The starting design is an 85-residue minibinder directed at the [ribosomal protein bS18]-alanine N-acetyltransferase of Candidatus Symbiobacter mobilis. Every structure and effect described here is predicted, and none rests on a binding measurement.

Target sequence: MREDQLDAVLALECSAHASSWSREHFLDCLRSGYHAQCWMDGDALLGFVVAMSGVDEAHLLDLAIAPRYQRQGWGRVLLNAVDAWACDTGAYNIWLEVRASNTRAIHVYRTHGYRSVGIRKAYYPCPDGSMEDAIVMNLHLYPVTP

Starting design: MSRSRRFSAAERAQRRHFYRLFMFFAKRFYRALRAHENDPNYPLSPARVRKARKQFRFNLKKAREYAPNPEDEEEVEMYEEYLDR

Backbone model:
Amino acid sequence: MREDQLDAVLALECSAHASSWSREHFLDCLRSGYHAQCWMDGDALLGFVVAMSGVDEAHLLDLAIAPRYQRQGWGRVLLNAVDAWACDTGAYNIWLEVRASNTRAIHVYRTHGYRSVGIRKAYYPCPDGSMEDAIVMNLHLYPVTP
Amino acid sequence: MSRSRRFSAAERAQRRHFYRLFMFFAKRFYRALRAHENDPNYPLSPARVRKARKQFRFNLKKAREYAPNPEDEEEVEMYEEYLDR
């Protein structure tokens, strides 16, 4: 992900999530060594990921696919790229949170091998000011070396 | 700030969410740094120590910006003291 791609990234972020990341947050991530990757179809943004490497674990923080590319297997491609990146950092697992109401995303993650391991109550904001629970999911990896 | 800004219920909820996110990472990097300092079986390379300190500082600064109440501000201050050592 480059700074010159942020207009397209922000447009997709705003359309994909009820509670969106700001431009400043993406800039801070790019400058702070977060893993951020875009998929492009020519000049069109297909999707992006943002993830973070801890010491021996990884966290998938954001994943979005543009509406015209959804339901075409691109979710698996993006998740496979996150897996490869996480393995290269020496992570044993990948953590994520997902809105409890987002049954489609939960299904995609579960099909990829993520397992539900807990709930974070009142974790995600809603537009009306209420909060929604998060499902905590984990993928176990087989790293090459610690 | 030169004047108070009021946040909507949705804005307050979003700020709490980002506070929790940034504190989660700040604590993870803090614990890794402390483990490295206190456990000869938990070595980090100098490059990994620099990365962990940079990430701890960044995430803690962001947590300060989003801290929703005085108890959370006090928690942030406790971790900020580590950076001053």
């Amino acid at each position: 992900m480059r700074e010159d791609q942020l207009d397209a990234v922000l447009a997709l972020e705003c359309s994909a999530h009820a509670s969106s990341w700001s431009r400043e947050h993406f800039l801070d991530c790019l400058r702070s060594g977060y893993h951020a990757q875009c998929w492009m179809d020519g000049d069109a943004l297909l999707g992006f990921v943002v993830a973070m490497s801890g010491v021996d674990e990884a966290h998938l923080l954001d994943l979005a696919i543009a509406p015209r590319y959804q339901r075409q297997g691109w979710g698996r491609v993006l998740l496979n790229a996150v897996d490869a990146w996480a393995c290269d950092t020496g992570a044993y697992n990948i953590w994520l949170e997902v809105r409890a109401s987002n049954t489609r995303a939960i299904h995609v993650y579960r099909t990829h091998g993520y397992r539900s391991v807990g709930i974070r109550k009142a974790y995600y904001p809603c537009p009306d000011g209420s909060m929604e629970d998060a499902i905590v999911m984990n993928l176990h990896l087989y790293p090459v070396t610690p | 700030m030169s004047r108070s800004r009021r946040f909507s219920a949705a804005e307050r909820a979003q700020r709490r969410h980002f506070y929790r996110l940034f504190m989660f990472f700040a604590k993870r990097f803090y614990r890794a740094l402390r483990a490295h300092e206190n456990d000869p079986n938990y070595p980090l390379s100098p490059a990994r120590v620099r990365k962990a300190r940079k990430q701890f500082r960044f995430n803690l600064k962001k947590a300060r910006e989003y801290a929703p109440n005085p108890e959370d501000e006090e928690e942030v201050e406790m971790y900020e003291e580590y950076l001053d050592r």

The binder sits on the target through its second and third helices. Along helix 2, His17 lies against the target's Tyr123, Tyr124 and Pro125, and Phe18 meets target Trp21. Further on, Phe24, Phe25 and Phe29 cover a patch formed by target Met52, Gly54, His59 and Leu61. Helix 3 runs past target Asp28, Ser32 and Tyr34. Each mutant is made from, and compared with, the best design so far, called the parent sequence.

## Mutant 1

With Arg20 to Gln and Lys62 to Gln, predicted affinity is higher, and this becomes the parent sequence. Gln20 only grazes target Tyr123 and lacks the arginine's hydrogen bond to the backbone of target Ala122. Gln62 stays against target Asp28 without the salt bridge. These losses do not explain the gain, though the binder's Phe22 newly reaches target Cys29 and Tyr34.

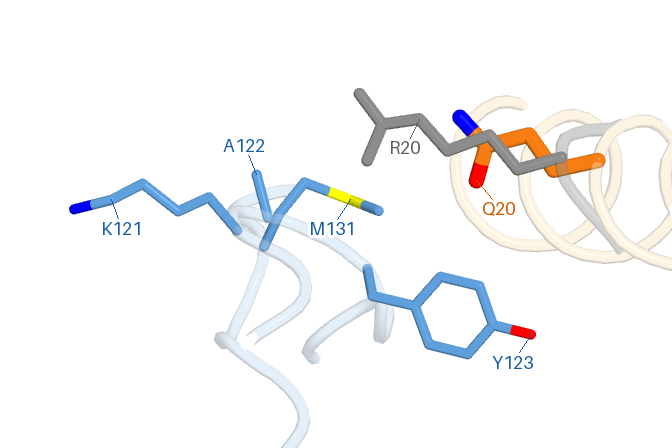
Arg20 to Gln near target Ala122 and Tyr123, with the old side chain gray, the new one orange and target residues blue. Dashes in these pictures mark polar contacts in a single prediction; a bond that most other predictions lack is treated as absent in the text.

## Mutant 2

Gln14 to Asn with Gln55 to Arg is predicted to bind worse. The shorter Asn14 rests on target Ser19, giving up a hydrogen bond to the backbone of target Ser20. Arg55 adds hydrogen bonds to the backbone of target Ser32 and Gly33, so lost reach at position 14 may be the problem.

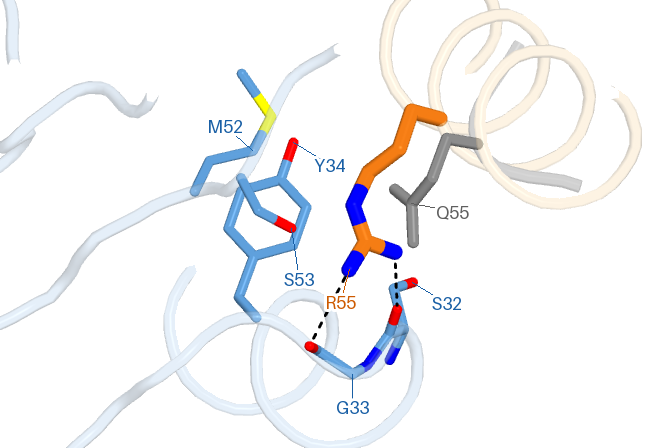
Gln55 to Arg beside target Ser32, Gly33, Tyr34 and Met52.

## Mutant 3

Gln20 to Asp and Leu21 to Ile bring a large predicted loss. Leu21 touches target Leu61 in the parent, but the mutant cannot be placed reliably. Aspartate and isoleucine both suit a helix less well than the residues they replace, which may contribute.

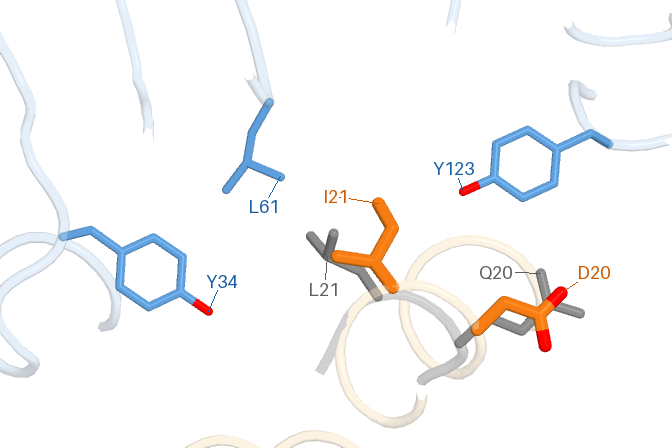
Gln20 to Asp and Leu21 to Ile, with target Tyr34, Leu61 and Tyr123.

## Mutant 4

Arg16 to Met together with Phe25 to Val is inferior by the score. Met16 finds target Pro125, and the pose shifts. Val25 keeps target Met52 and His59 but not Tyr34 or Leu61; it may be too short to fill this hydrophobic site.

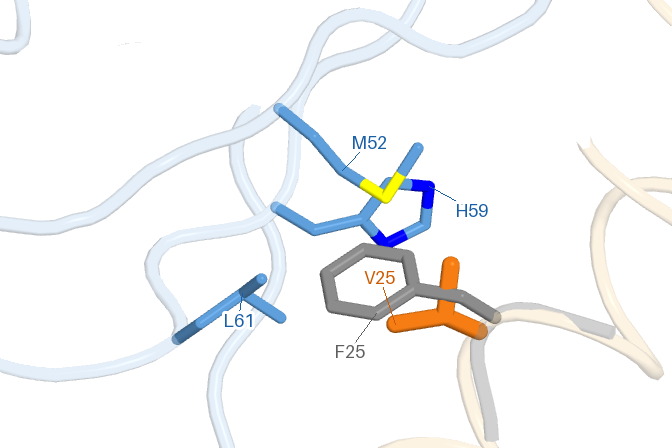
Phe25 to Val among target Met52, His59 and Leu61, with the old binder laid onto the new pose.

## Mutant 5

Phe58 to Trp plus Tyr66 to Lys is predicted to be harmful. The larger Trp58 spreads onto target Asp28 and Tyr34 and hydrogen bonds to target Ser32. Lys66 stays on target His25 but loses the tyrosine's hydrogen bond to target Asp28. The extra tryptophan contacts apparently do not offset losses here and at the binder's Phe22 and Gln55.

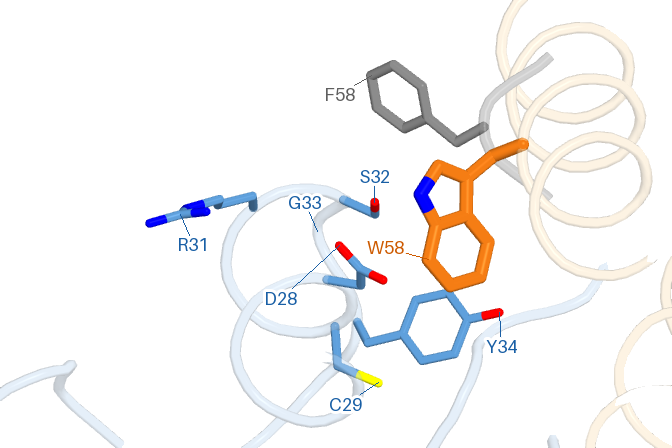
Phe58 to Trp beside target Asp28, Ser32 and Tyr34.

## Mutant 6

Predicted affinity is much lower with Gln20 to Trp and Phe24 to Gln. Trp20 rests on target Tyr123, while Gln24 trades packing against target His59 for a hydrogen bond to target Arg120. A polar link may be a poor replacement for the ring, though the tryptophan could also be responsible.

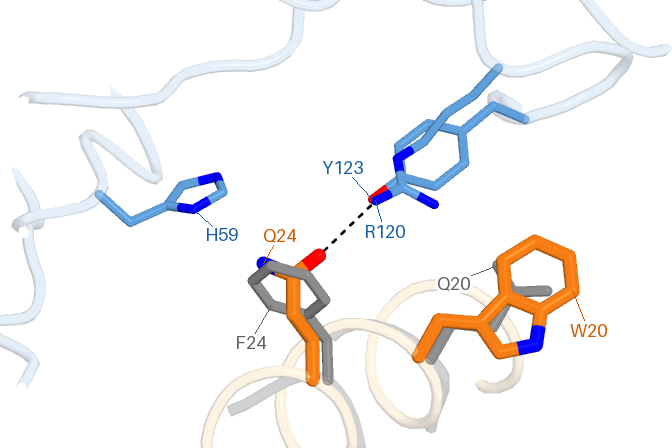
Gln20 to Trp and Phe24 to Gln, with target His59, Arg120 and Tyr123.

## Mutant 7

Phe18 to Leu with Arg48 to Tyr is predicted to bind far worse, and no dependable pose emerges. In the parent, Phe18 lies against target Trp21 and His25, while Arg48 bonds to the backbone of target Val55 and pairs with target Asp56. Removing either the ring or the charge could matter.

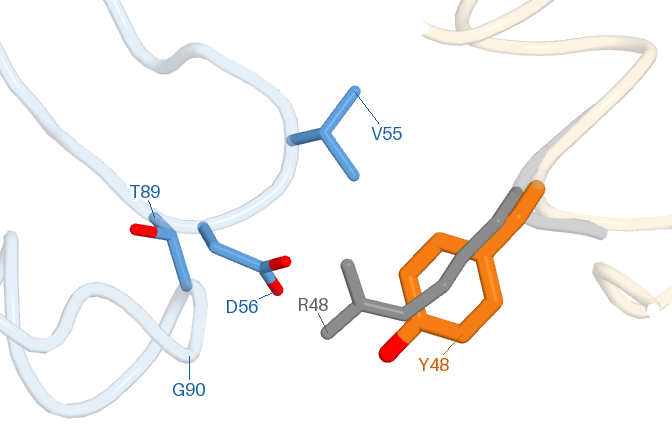
Arg48 to Tyr near target Val55 and Asp56, with the mutant laid onto the parent's pose.

## Mutant 8

Arg48 to Lys and Gln62 to Met are predicted to be harmless, with no real gain, so the parent sequence stays. Lys48 keeps the salt bridge to target Asp56 without the backbone hydrogen bond, suggesting that charge is the useful feature. Met62 hardly meets target Asp28.

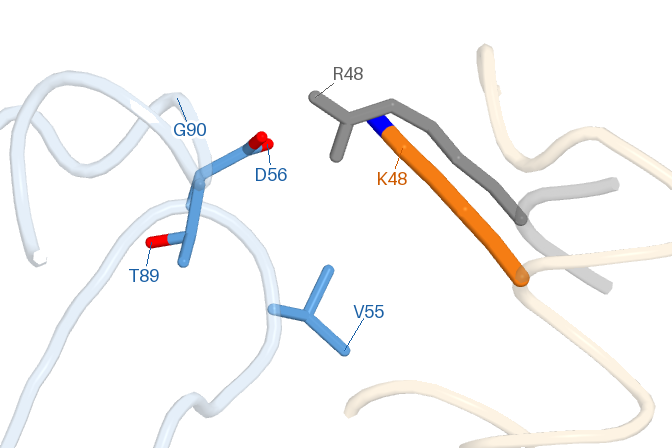
Arg48 to Lys near target Val55 and Asp56.

## Mutant 9

Combining Phe25 to Val with Tyr66 to Ile gives a large predicted loss. Val25 now touches only target Met52, and Ile66 has no lasting contact where tyrosine met target His25 and Asp28. Both short, branched side chains seem to lack the necessary reach.

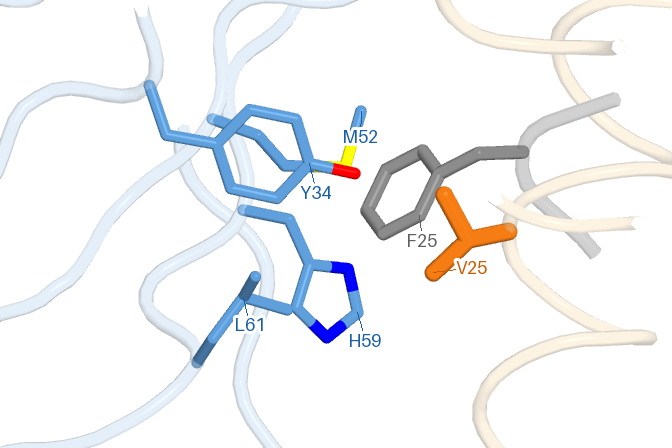
Phe25 to Val, with target Tyr34, Met52, His59 and Leu61.

## Mutant 10

Phe29 to Ala with Tyr42 to Arg is far inferior by the score, and its placement is uncertain. In the parent, Tyr42 only brushes target Val55 from a loop, whereas Phe29 covers target Met52, Gly54 and Val55. Losing that nonpolar cover is the likelier cause.

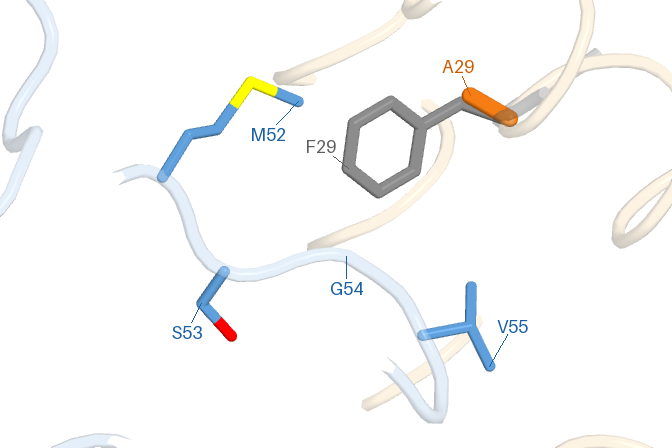
Phe29 to Ala, with target Met52, Gly54 and Val55.

## Mutant 11

For Phe22 to Tyr and Arg48 to Ser, predicted affinity is lower. Tyr22 leaves target Asp28, Cys29 and Tyr34 and just skims target His25. Ser48, short and uncharged, no longer engages target Val55 or Asp56, consistent with a need for positive charge there.

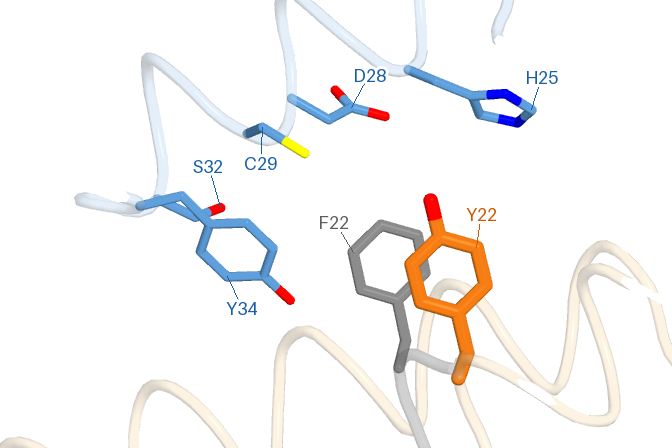
Phe22 to Tyr near target His25, Asp28, Cys29 and Tyr34.

## Mutant 12

Pairing Phe22 to Tyr with Phe58 to Trp is predicted to be harmful. Tyr22 again moves toward target His25, and Trp58 again spans target Asp28, Ser32 and Tyr34. Both enlarge rings that face the same stretch of target, which may leave too little room.

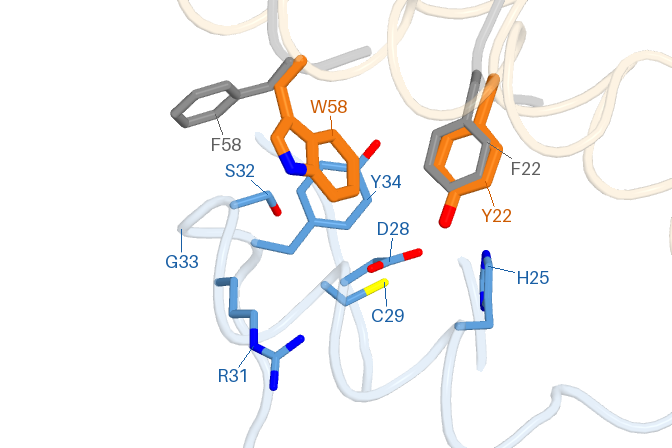
Phe22 to Tyr and Phe58 to Trp, with target His25, Asp28, Ser32 and Tyr34.

## Mutant 13

Gln14 to Arg and Phe29 to Tyr are predicted to bind much worse. No trustworthy pose shows what becomes of their contacts. The added hydroxyl may fit poorly against target Met52, Gly54 and Val55, or the arginine's bulky tip may not suit target Ser20.

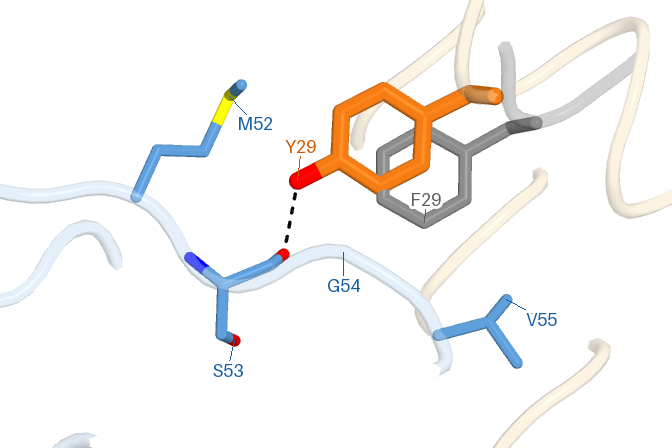
Phe29 to Tyr, with target Met52, Gly54 and Val55.

## Mutant 14

His17 to Arg with Gln62 to His produces a large predicted loss and no reliable placement. The parent's His17 both hydrogen bonds to the backbone of target Tyr123 and nestles against target Tyr123, Tyr124 and Pro125. A long, flexible arginine may be unable to do both, although His62 beside target Asp28 could share the blame.

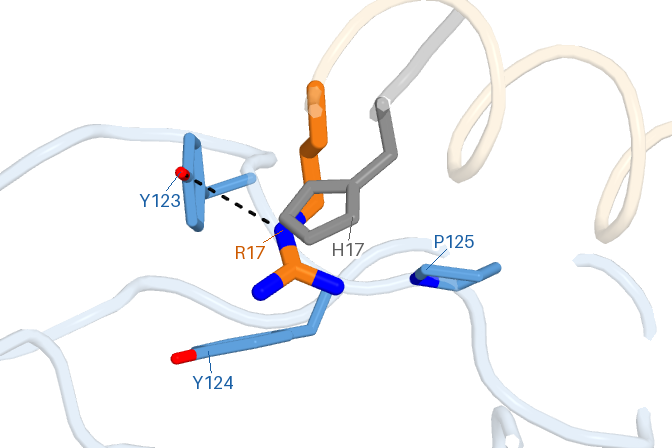
His17 to Arg, with target Tyr123, Tyr124 and Pro125.

## Mutant 15

Predicted affinity is far lower with Phe29 to Ser and Gln62 to His. His62 touches target Glu24 and His25 and hydrogen bonds to target Asp28, but Ser29 holds no steady contact. As with alanine, the hydrophobic patch around target Met52 probably lacks its cover.

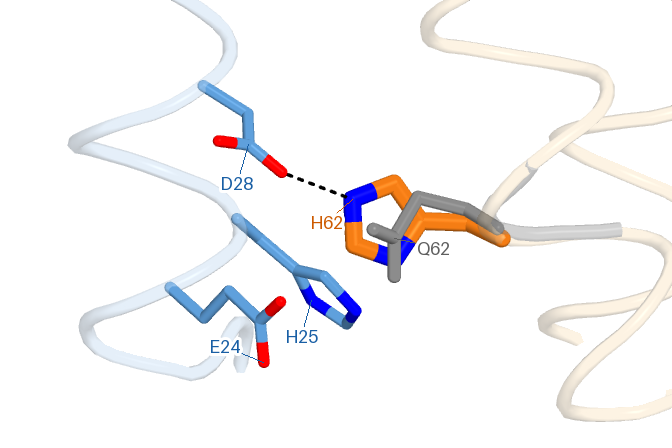
Gln62 to His near target Glu24, His25 and Asp28, with the old binder laid onto the new pose.

## Mutant 16

Leu21 to Ile plus Phe25 to His is inferior by the score. Ile21 loosens the contact with target Leu61. His25 on the binder keeps target Met52, His59 and Leu61 and adds a hydrogen bond to target His59, but a polar ring may be unsuited to this largely nonpolar site.

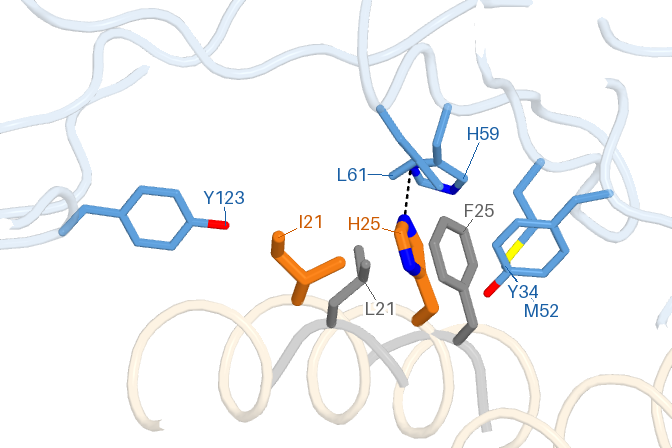
Leu21 to Ile and Phe25 to His, with target Met52, His59 and Leu61.

## Mutant 17

Phe22 to His and Glu65 to Lys give a large predicted gain, and both enter the parent sequence. His22 exchanges the phenylalanine's packing for a hydrogen bond to target His25. Glu65 had no stable partner, whereas Lys65 forms salt bridges with target Glu24 and Asp28. Reversing the charge beside these acids plausibly helps, though neither substitution is tested alone. The binder's Gln20 also gains a hydrogen bond to the backbone of target Ala122.

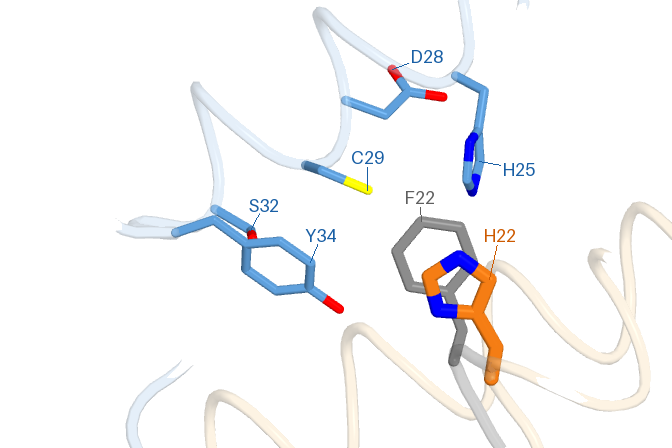
Phe22 to His near target His25, Asp28, Cys29 and Tyr34.

## Mutant 18

Arg16 to Trp with Asn59 to Leu is predicted to be very harmful. Trp16 rests on target Met131 as the arginine did, and Leu59 swaps a hydrogen bond to target Tyr34 for contact with target Met52. The binder's His17 and Gln20 lose their hydrogen bonds to the target backbone, perhaps because the nearby tryptophan disturbs their fit.

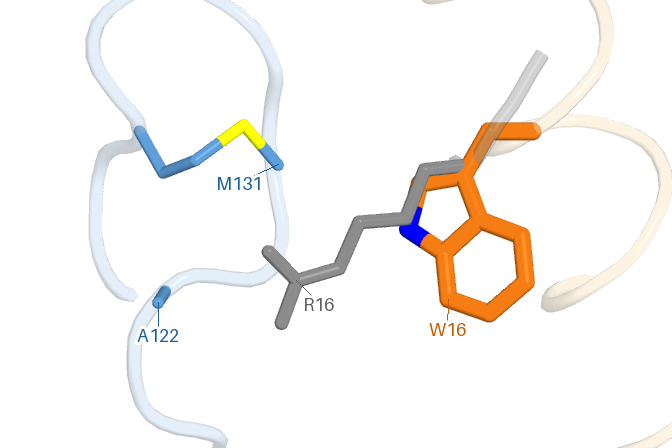
Arg16 to Trp, with target Ala122 and Met131.

## Mutant 19

Gln14 to Lys with Phe25 to Leu is predicted to bind better, and both are kept. Lys14 preserves the hydrogen bond to the backbone of target Ser20. Leu25 holds target Met52 and His59 but not Leu61, while the binder's His22 gains target Tyr34 and its Leu44 gains target Val55. Leucine, longer than valine and less polar than histidine, may allow a better fit, though the credit cannot be divided.

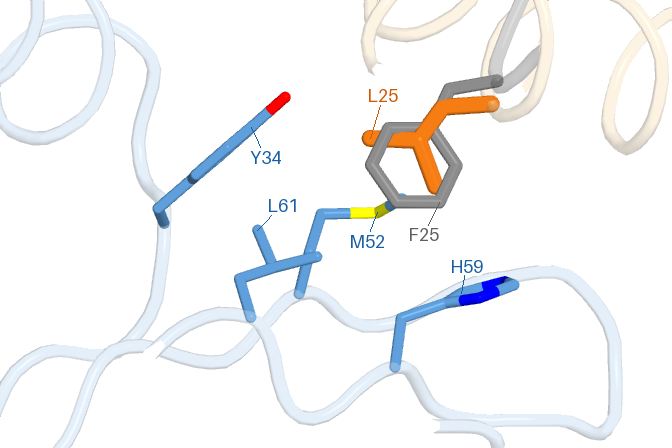
Phe25 to Leu, with target Tyr34, Met52, His59 and Leu61.

## What the target favors

Mutant 19 is the best design overall, with a confidently modelled interface and much higher predicted affinity than the start. It carries Lys14, Gln20, His22, Leu25, Gln62 and Lys65.

Final design: MSRSRRFSAAERAKRRHFYQLHMFLAKRFYRALRAHENDPNYPLSPARVRKARKQFRFNLKQARKYAPNPEDEEEVEMYEEYLDR

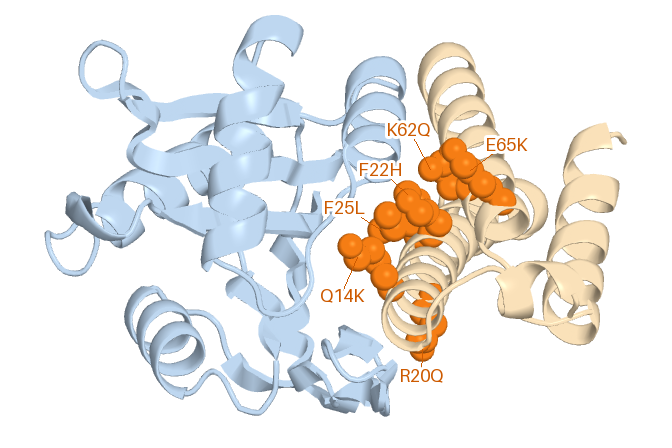
The final complex, with the target pale blue, the binder pale orange and side chains that differ from the start as orange spheres.

Since substitutions come in pairs, preferences at single positions are inferences. The predictions favor a nonpolar center on helix 2, with Phe24, Leu25 and Phe29 covering target Met52, Gly54, Val55 and His59. They also favor keeping Phe18 against target Trp21, His17 at the target's Tyr123 loop, and a long, slim hydrogen bond donor at position 14 for the backbone of target Ser20.

Around this center, they favor positive charge at position 65 for target Glu24 and Asp28 and at position 48 for target Asp56, while position 62 can be neutral. His22, Phe58, Asn59 and Tyr66 suit the surface around target His25, Ser32 and Tyr34. The predictions argue against small or polar replacements at positions 24, 25 and 29, larger rings at 22, 29 and 58, and tryptophan at 16 or 20. Extra contacts alone do not reliably raise predicted affinity.